# Nanobody variants modelled against an ArsR family transcriptional regulator

Target, an ArsR family transcriptional regulator from a Burkholderiaceae bacterium: MKLQCKHIPTRPILEFIGSFNGEWCFTFHNHERSVFNVIGDIPWNLALAKMRSLIRRGLVSGCGCGCRGDFVLTEKGKAYLNEAQ

Starting nanobody (the binder, numbered sequentially): EVQLVESGGGLVQAGGFLRLSCELRGSTSNFKYMAWFRQAPGKEREFVAGMTWKTYYAEFVKGRFTISRDNAKSTVYLQMSSLKPEDTAIYFCARPLIAVEYFREESFDYWGRGTQVTVSS

This is the structural model for those sequences.
Amino acid sequence: MKLQCKHIPTRPILEFIGSFNGEWCFTFHNHERSVFNVIGDIPWNLALAKMRSLIRRGLVSGCGCGCRGDFVLTEKGKAYLNEAQ
Amino acid sequence: EVQLVESGGGLVQAGGFLRLSCELRGSTSNFKYMAWFRQAPGKEREFVAGMTWKTYYAEFVKGRFTISRDNAKSTVYLQMSSLKPEDTAIYFCARPLIAVEYFREESFDYWGRGTQVTVSS
């Protein structure tokens, strides 16, 4: 019932970020490369917490501060996408 | 509260065309996920087409259907062409609360009431 970071799937977010050929993705609302387009219709702080988790896991490079993000996949993030589902 | 309102269903001859519409009401989010599912009598609800930042289609669609979006109207469309009797079903618009890895019925949280599509031979 209470939505937590662990309930938000990782793969769709990494696929979104990876689809821009190394261009940065952002936390800006109303931008085509905003991760908020693809995480969910959920509170901003929860979505940001998910991004911080992905950074801590080494899957995404960027800033979890909530300002810009500047998210790209790390090599570990790319490897995650190549694994079987 | 979030509502999905389908329209555009009806009776059509085989080989014909229909455009289904799904209007999203009650949300100001830029979250892009919307999908169409269908259910024929005695069958399970199955994925037809989905839209995120890109489009996805079930194998049986084979280029006959096109999903599109008009953000100004908060509306997603399913343009159906080359309709077959096998396409007869109730068509549902759906939206998940969070991203989905797979377009499965249980991953979607909001559903419209559905619109009937009947294709006669």
């Amino acid at each position: 019932m209470k939505l937590q970071c662990k309930h938000i799937p990782t793969r769709p977010i990494l696929e979104f970020i990876g689809s821009f050929n190394g261009e940065w993705c952002f936390t800006f609302h109303n931008h085509e490369r905003s991760v908020f387009n693809v995480i969910g219709d959920i509170p901003w702080n929860l979505a940001l917490a998910k991004m911080r988790s992905l950074i801590r896991r080494g899957l995404v490079s960027g800033c979890g501060c909530g300002c810009r993000g500047d998210f790209v996949l790390t090599e570990k993030g790319k490897a995650y996408l190549n694994e079987a589902q | 509260e979030v509502q999905l309102v389908e329209s555009g269903g009806g009776l059509v001859q085989a080989g014909g065309f229909l455009r289904l519409s799904c209007e999203l009401r009650g949300s100001t989010s830029n979250f892009k996920y919307m999908a169409w599912f269908r259910q024929a009598p005695g069958k399970e609800r199955e994925f037809v087409a989905g839209m995120t930042w890109k489009t996805y289609y079930a194998e049986f669609v084979k280029g006959r259907f096109t999903i599109s979006r008009d953000n100004a109207k908060s509306t997603v469309y399913l343009q159906m062409s080359s309709l077959k009797p096998e396409d007869t079903a109730i068509y549902f618009c759906a939206r998940p609360l969070i991203a989905v890895e797979y377009f499965r019925e249980e991953s979607f949280d909001y559903w419209g009431r559905g619109t009937q599509v009947t294709v006669s031979s």

All structures were computed, and every statement about binding was inferred from them without measurement.

(1) Binder Phe31 in CDR1 was mutated to Val and Glu101 in CDR3 to Trp. Predicted affinity fell sharply against the starting design, the first incumbent. Phe31 had lain against target Val38, Ile39, Gly40 and Asp41, and Glu101 against target Pro9 and Pro12. The variant could not be placed reliably, so its contacts offered no explanation.

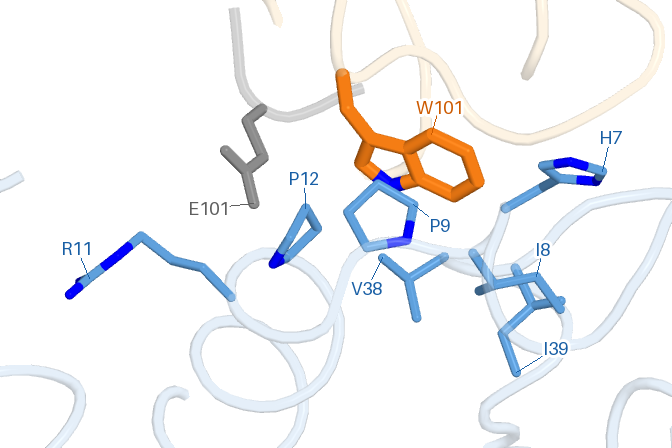
Glu101 to Trp near target Pro9, Arg11 and Pro12, with the old side chain gray, the new one orange and target residues blue. Throughout, dashed lines are the polar contacts of just the one model drawn; the text counts only contacts that most of the models share.

(2) Changing binder Ser27 in CDR1 to Gly and Glu101 to Gly gave a large predicted loss, with no dependable model of the complex. Glycine lacks both the hydroxyl of Ser27, a residue that had hydrogen-bonded to target Asp41, and the side chain that had rested on the target prolines. Either removal may have mattered.

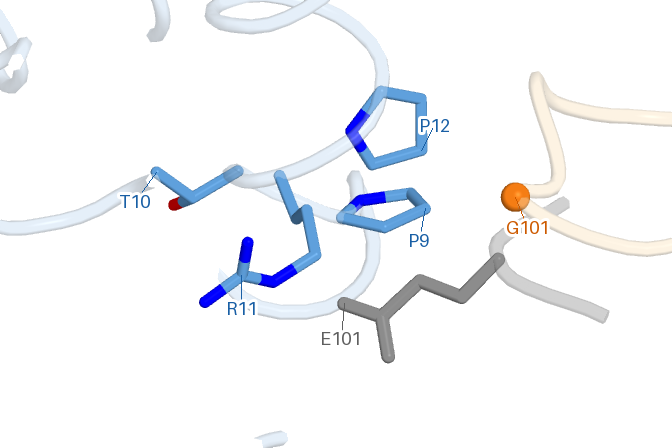
Glu101 to Gly beside target Pro9, Thr10, Arg11 and Pro12.

(3) With binder Phe31 mutated to Tyr and Ile98 in CDR3 to Trp, computed binding went down steeply. Ile98 had contacted target Leu3 and Ile8. Both replacements were larger and might have crowded the interface, but the binding arrangement was too uncertain to tell.

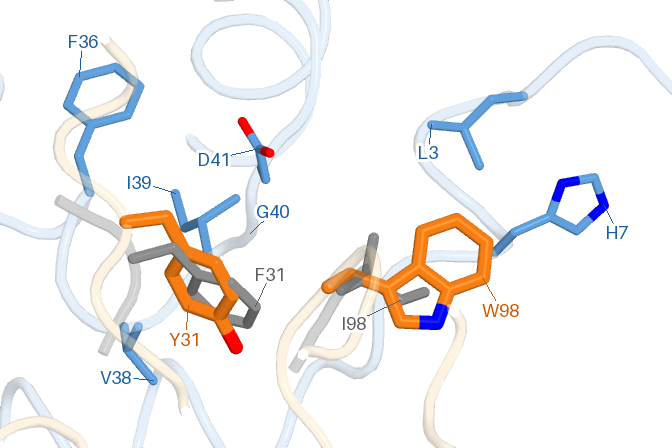
Ile98 to Trp and Phe31 to Tyr, with target Leu3, His7 and Val38 through Asp41.

(4) Binder Lys32 to Ile and Tyr33 to Ile, both in CDR1, ranked better. Ile32 kept the contact and backbone hydrogen bond with target Asn37 and also reached target Val38, which Ile33 now only grazed. Binder Arg95 and Ala99 added packing against target Asp41 and Ile39, respectively. A nonpolar residue at 32 plausibly suited the neighboring target valine, although the mutations were not separated. This variant became the incumbent.

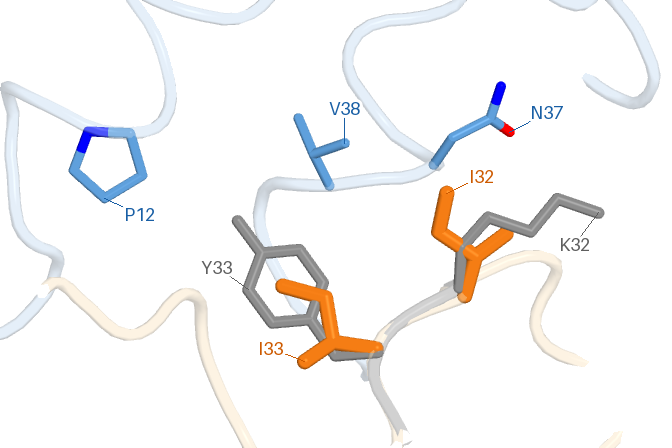
Lys32 to Ile and Tyr33 to Ile, with target Pro12, Asn37 and Val38.

(5) Mutating binder Asn30 in CDR1 to Phe and Trp53 in CDR2 to Leu was predicted to be very harmful. Phe30 traded a hydrogen bond to target Asn30 for packing against that residue and target His29. Trp53 had spanned target Glu15, Phe16 and Val38, whereas Leu53 met only Phe16 and Phe20. The broad indole may have bridged these two target helices better than leucine could.

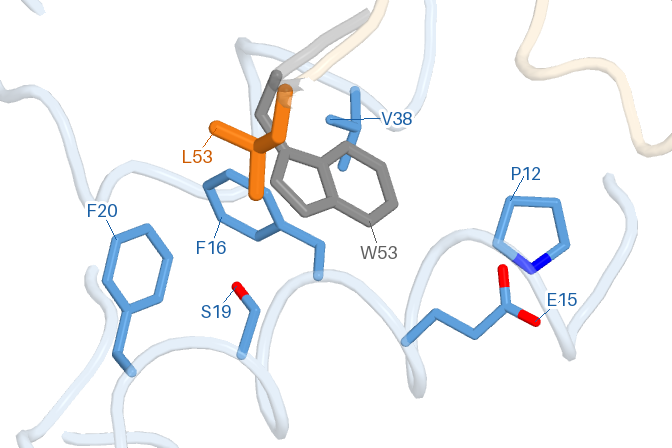
Trp53 to Leu among target Glu15, Phe16, Phe20 and Val38.

(6) In CDR2, binder Thr52 to Asp and Lys54 to Arg produced a predicted gain. Neither original residue had held a stable target contact, nor did Asp52, but Arg54 formed a salt bridge with target Glu15. Its longer, forked side chain probably reached the carboxylate more readily than lysine, though an indirect contribution from Asp52 remained possible. Binder Ala99 lost its packing against target Ile39. Both mutations were carried forward.

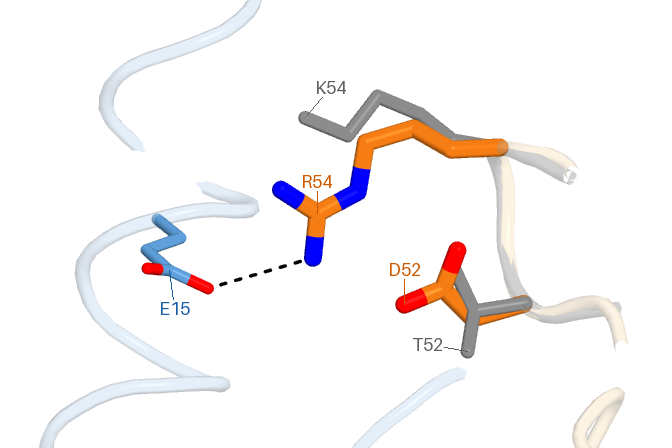
Lys54 to Arg and Thr52 to Asp, with target Glu15.

(7) When binder Ser27 was changed to Asn and Ile32 back to Lys, predicted affinity fell. Asn27 lost the hydrogen bond to target Asp41. Lys32 retained its interactions with target Asn37 but no longer touched Val38. The result was consistent with a benefit from nonpolar contact at 32, or from the serine hydrogen bond, or both.

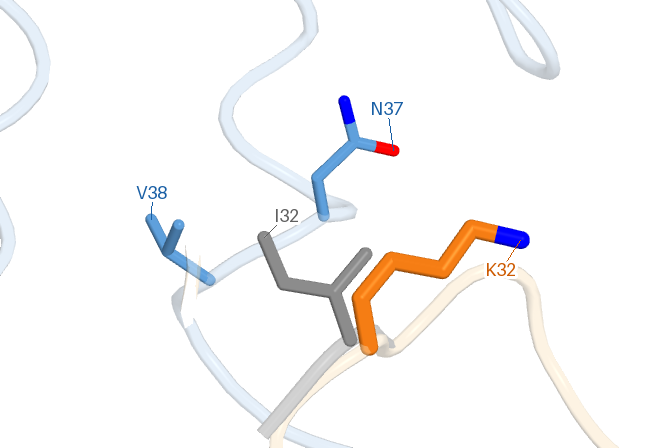
Ile32 to Lys beside target Asn37 and Val38.

(8) The variant with binder Phe31 to Asn and Ile98 to Tyr ranked far worse. Asn31 hydrogen-bonded to target Asp41 and stayed against Gly40, but left Val38 and Ile39. Tyr98 extended its contacts to target His7 and Ile42, while binder Ser29 replaced Ser27 as a hydrogen-bond partner of Asp41. The new contacts may have been poor compensation for uncovering a hydrophobic patch.

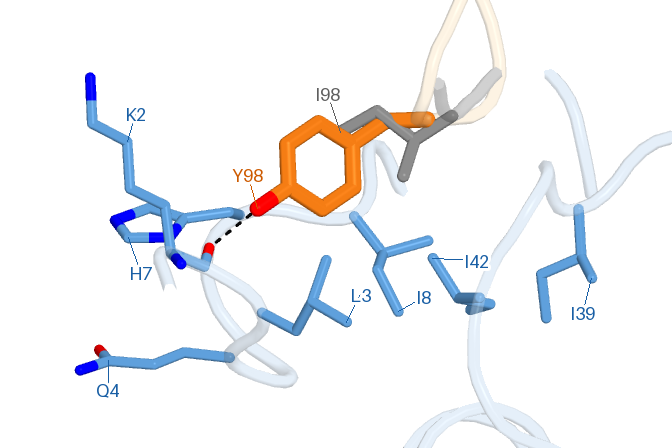
Ile98 to Tyr among target Leu3, His7, Ile8 and Ile42.

(9) Binder Phe31 to Ile with Ile32 to Phe sent computed binding far down. Ile31 had no lasting contact with the target, and Phe32 touched only target Asn37, without the backbone hydrogen bond. The bond from binder Ser27 to target Asp41 also disappeared. Moving the ring one position along apparently did not replace its role at 31.

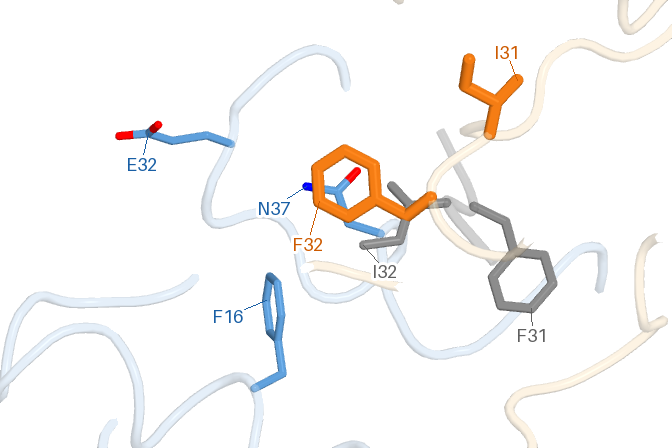
Phe31 to Ile and Ile32 to Phe, with the old binder laid onto the new pose near target Phe16, Glu32 and Asn37.

(10) Binder Ser27 was mutated to Arg and Phe31 to Ile, and the predicted loss was large. Neither new residue engaged the target consistently, so Arg27 gained no salt bridge to target Asp41 despite its charge. Unchanged binder Ile32 lost its backbone bond to target Asn37 and its contact with Val38, suggesting that CDR1 had loosened more widely.

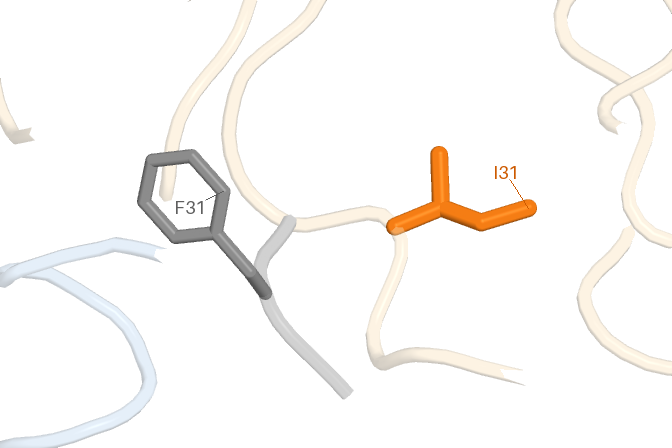
Phe31 to Ile, with the old binder laid onto the new pose and no target residue near enough to draw.

(11) Predicted affinity dropped steeply with binder Ser29 to Tyr, in CDR1, and Phe31 to Leu. Tyr29 kept the contact with target Asp41, added His29 and hydrogen-bonded to the backbone of Ile42. Leu31, however, merely brushed target Asn37 and left the Val38 to Asp41 stretch. Hydrophobicity alone seemed insufficient at 31, where a flat ring may fit better over target Gly40.

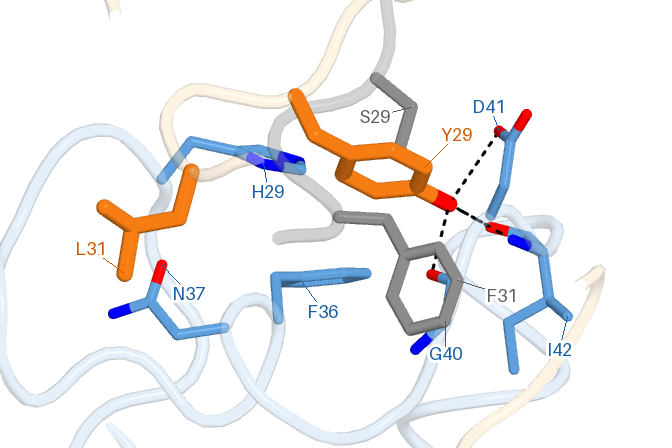
Phe31 to Leu and Ser29 to Tyr, with the old binder laid onto the new pose near target His29, Asn37, Asp41 and Ile42.

(12) Binder Phe31 to Leu together with Arg54 to Met ranked much worse, and no trustworthy pose emerged. The mutations removed the ring that had covered target Val38 to Asp41 and the charge that had paired with target Glu15. Their separate costs could not be resolved.

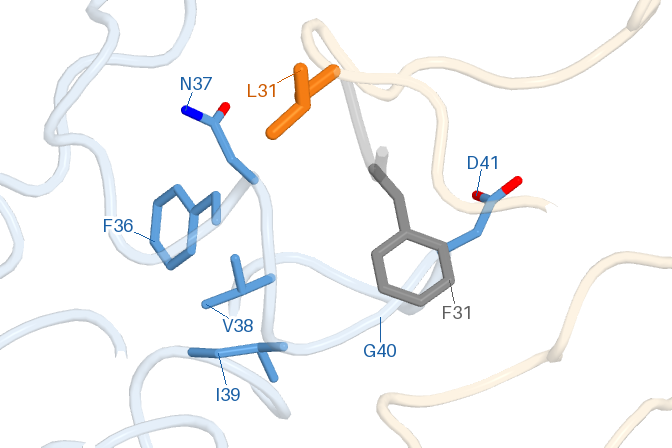
Phe31 to Leu, with the variant laid onto the earlier design's pose beside target Val38 through Asp41.

(13) Changing binder Phe31 to Val and Ala99 in CDR3 to Pro was predicted to be strongly harmful. Val31 did not maintain any target contact. Pro99 added target Pro9, Val38 and Ile42 to the existing Pro12 contact but lost the backbone hydrogen bond to Ile39, as might be expected of a residue with no amide hydrogen. Binder Ile32 also lost its backbone bond to target Asn37.

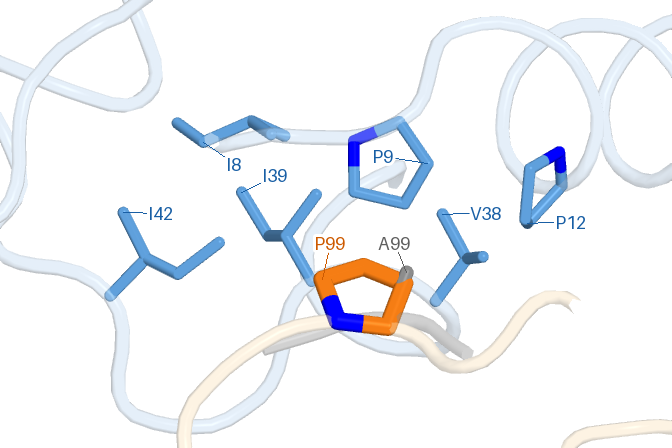
Ala99 to Pro among target Pro9, Pro12, Val38, Ile39 and Ile42.

(14) Binder Ile32 was mutated to Tyr and Ala99 to Val, and predicted affinity rose. Val99 preserved the backbone bond to target Ile39 and packed against Pro9, Pro12 and Ile39, probably filling this nonpolar site more fully than alanine. Tyr32 stayed against target Asn37 and Val38, though without the backbone bond. Binder Asn30 gained contact with target His29, and binder Trp53 with target Pro12. Neither mutation could be credited alone, and both entered the incumbent.

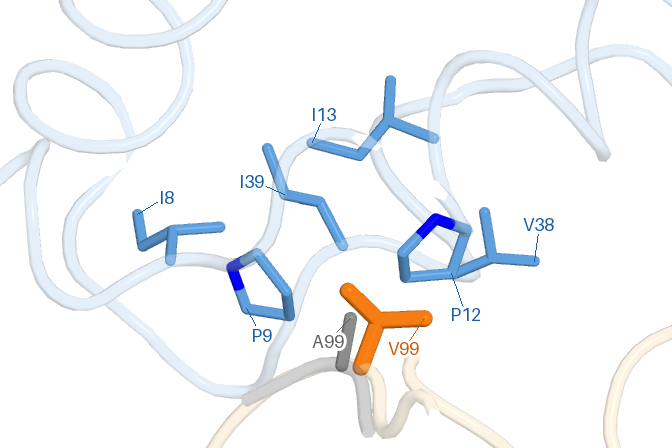
Ala99 to Val among target Ile8, Pro9, Pro12 and Ile39.

(15) A large predicted loss followed binder Ser29 to Ala and Ile98 to Pro. Ser29 had rested on target Asp41, and Ile98 on target Leu3, Ile8 and Pro9. Proline could have distorted CDR3 between the two residues bonded to the target backbone, but the complex was too poorly defined to confirm this.

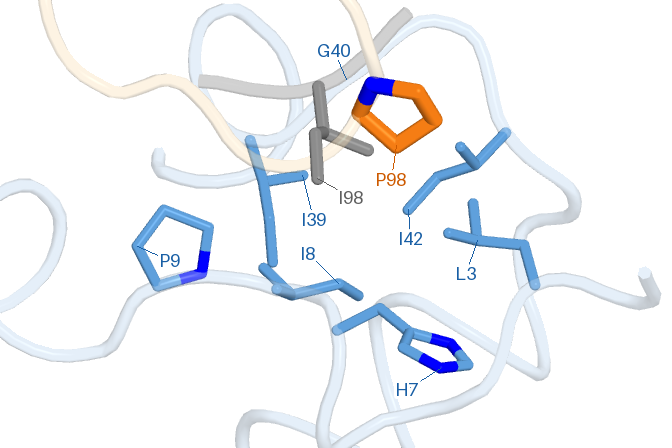
Ile98 to Pro, with the variant laid onto the earlier design's pose near target Leu3, Ile8 and Pro9.

(16) Computed binding went down with binder Tyr32 to Met and Arg54 to His. Met32 left target Val38 and scarcely met Asn37, while the shorter, mostly neutral His54 lost the salt bridge to target Glu15. Binder Asn30 also parted from target His29. Either mutation could have accounted for the decline.

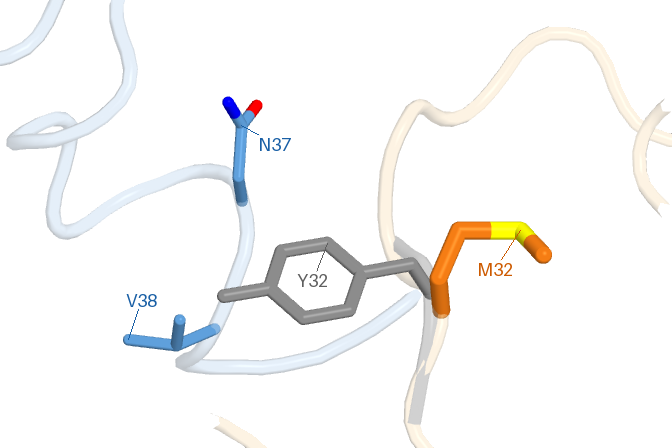
Tyr32 to Met beside target Asn37 and Val38.

(17) Binder Tyr32 to Arg and Tyr102 to Glu, the latter in CDR3, ranked worse. Arg32 made only marginal contact with target Asn37 and none with Val38, and Glu102 lost a faint contact with target Gln85. Like Lys and Met, the long, flexible Arg seemed poorly suited to covering Val38, although the second mutation could have contributed.

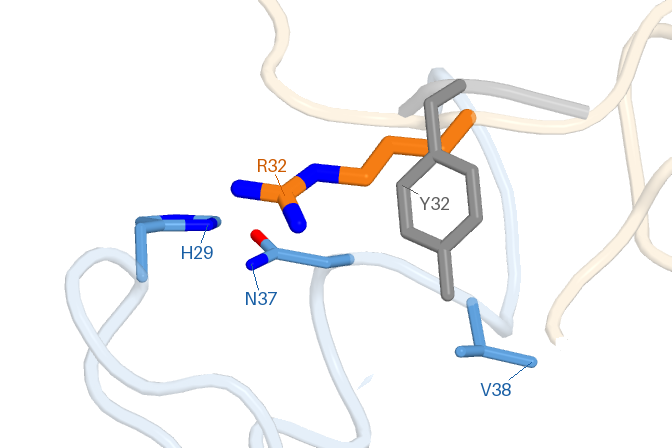
Tyr32 to Arg near target His29, Asn37 and Val38.

Variant 14 was the best design overall and ranked far better than the start, with a confidently predicted interface. It carried Lys32 to Tyr, Tyr33 to Ile, Thr52 to Asp, Lys54 to Arg and Ala99 to Val.

Final sequence: EVQLVESGGGLVQAGGFLRLSCELRGSTSNFYIMAWFRQAPGKEREFVAGMDWRTYYAEFVKGRFTISRDNAKSTVYLQMSSLKPEDTAIYFCARPLIVVEYFREESFDYWGRGTQVTVSS

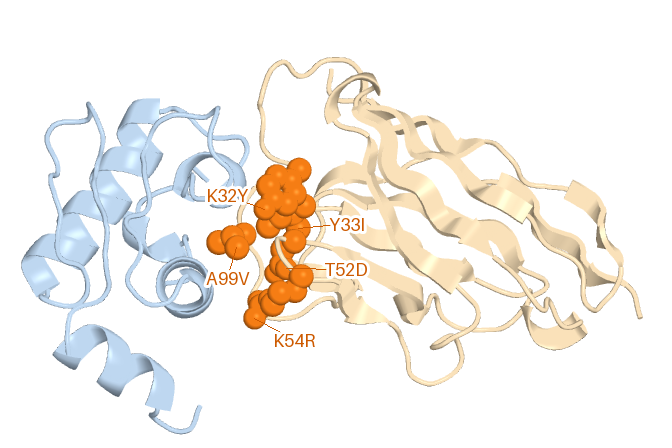
The whole final complex, with the target pale blue, the binder pale orange and side chains that differ from the start as orange spheres.

Because all mutations came in pairs, the preferences at single positions remained inferences. The predictions most consistently favored Phe at binder position 31, over target Val38 to Asp41: every variant with Val, Ile, Leu, Asn or even Tyr there ranked far worse. They also favored Ile or Tyr at binder 32 against target Asn37 and Val38, Trp at 53 across target Pro12, Glu15, Phe16 and Val38, and Arg at 54 paired with target Glu15.

In CDR3, the predictions favored Ile98 and Val99 against the nonpolar surface formed by target Leu3, Ile8, Pro9, Pro12 and Ile39, with Glu101 beside the two prolines. The best design retained backbone hydrogen bonds from binder Leu97 to target Asp41 and from Val99 to target Ile39. Target Asp41 also held a hydrogen bond with binder Ser27 and a salt bridge with binder Arg95, which was never varied. The models argued against replacing Phe31, placing proline at 98 or 99, adding aromatic bulk at 98, or using long, flexible side chains at 32. Extra contacts elsewhere did not rescue predicted binding when Phe31 was absent.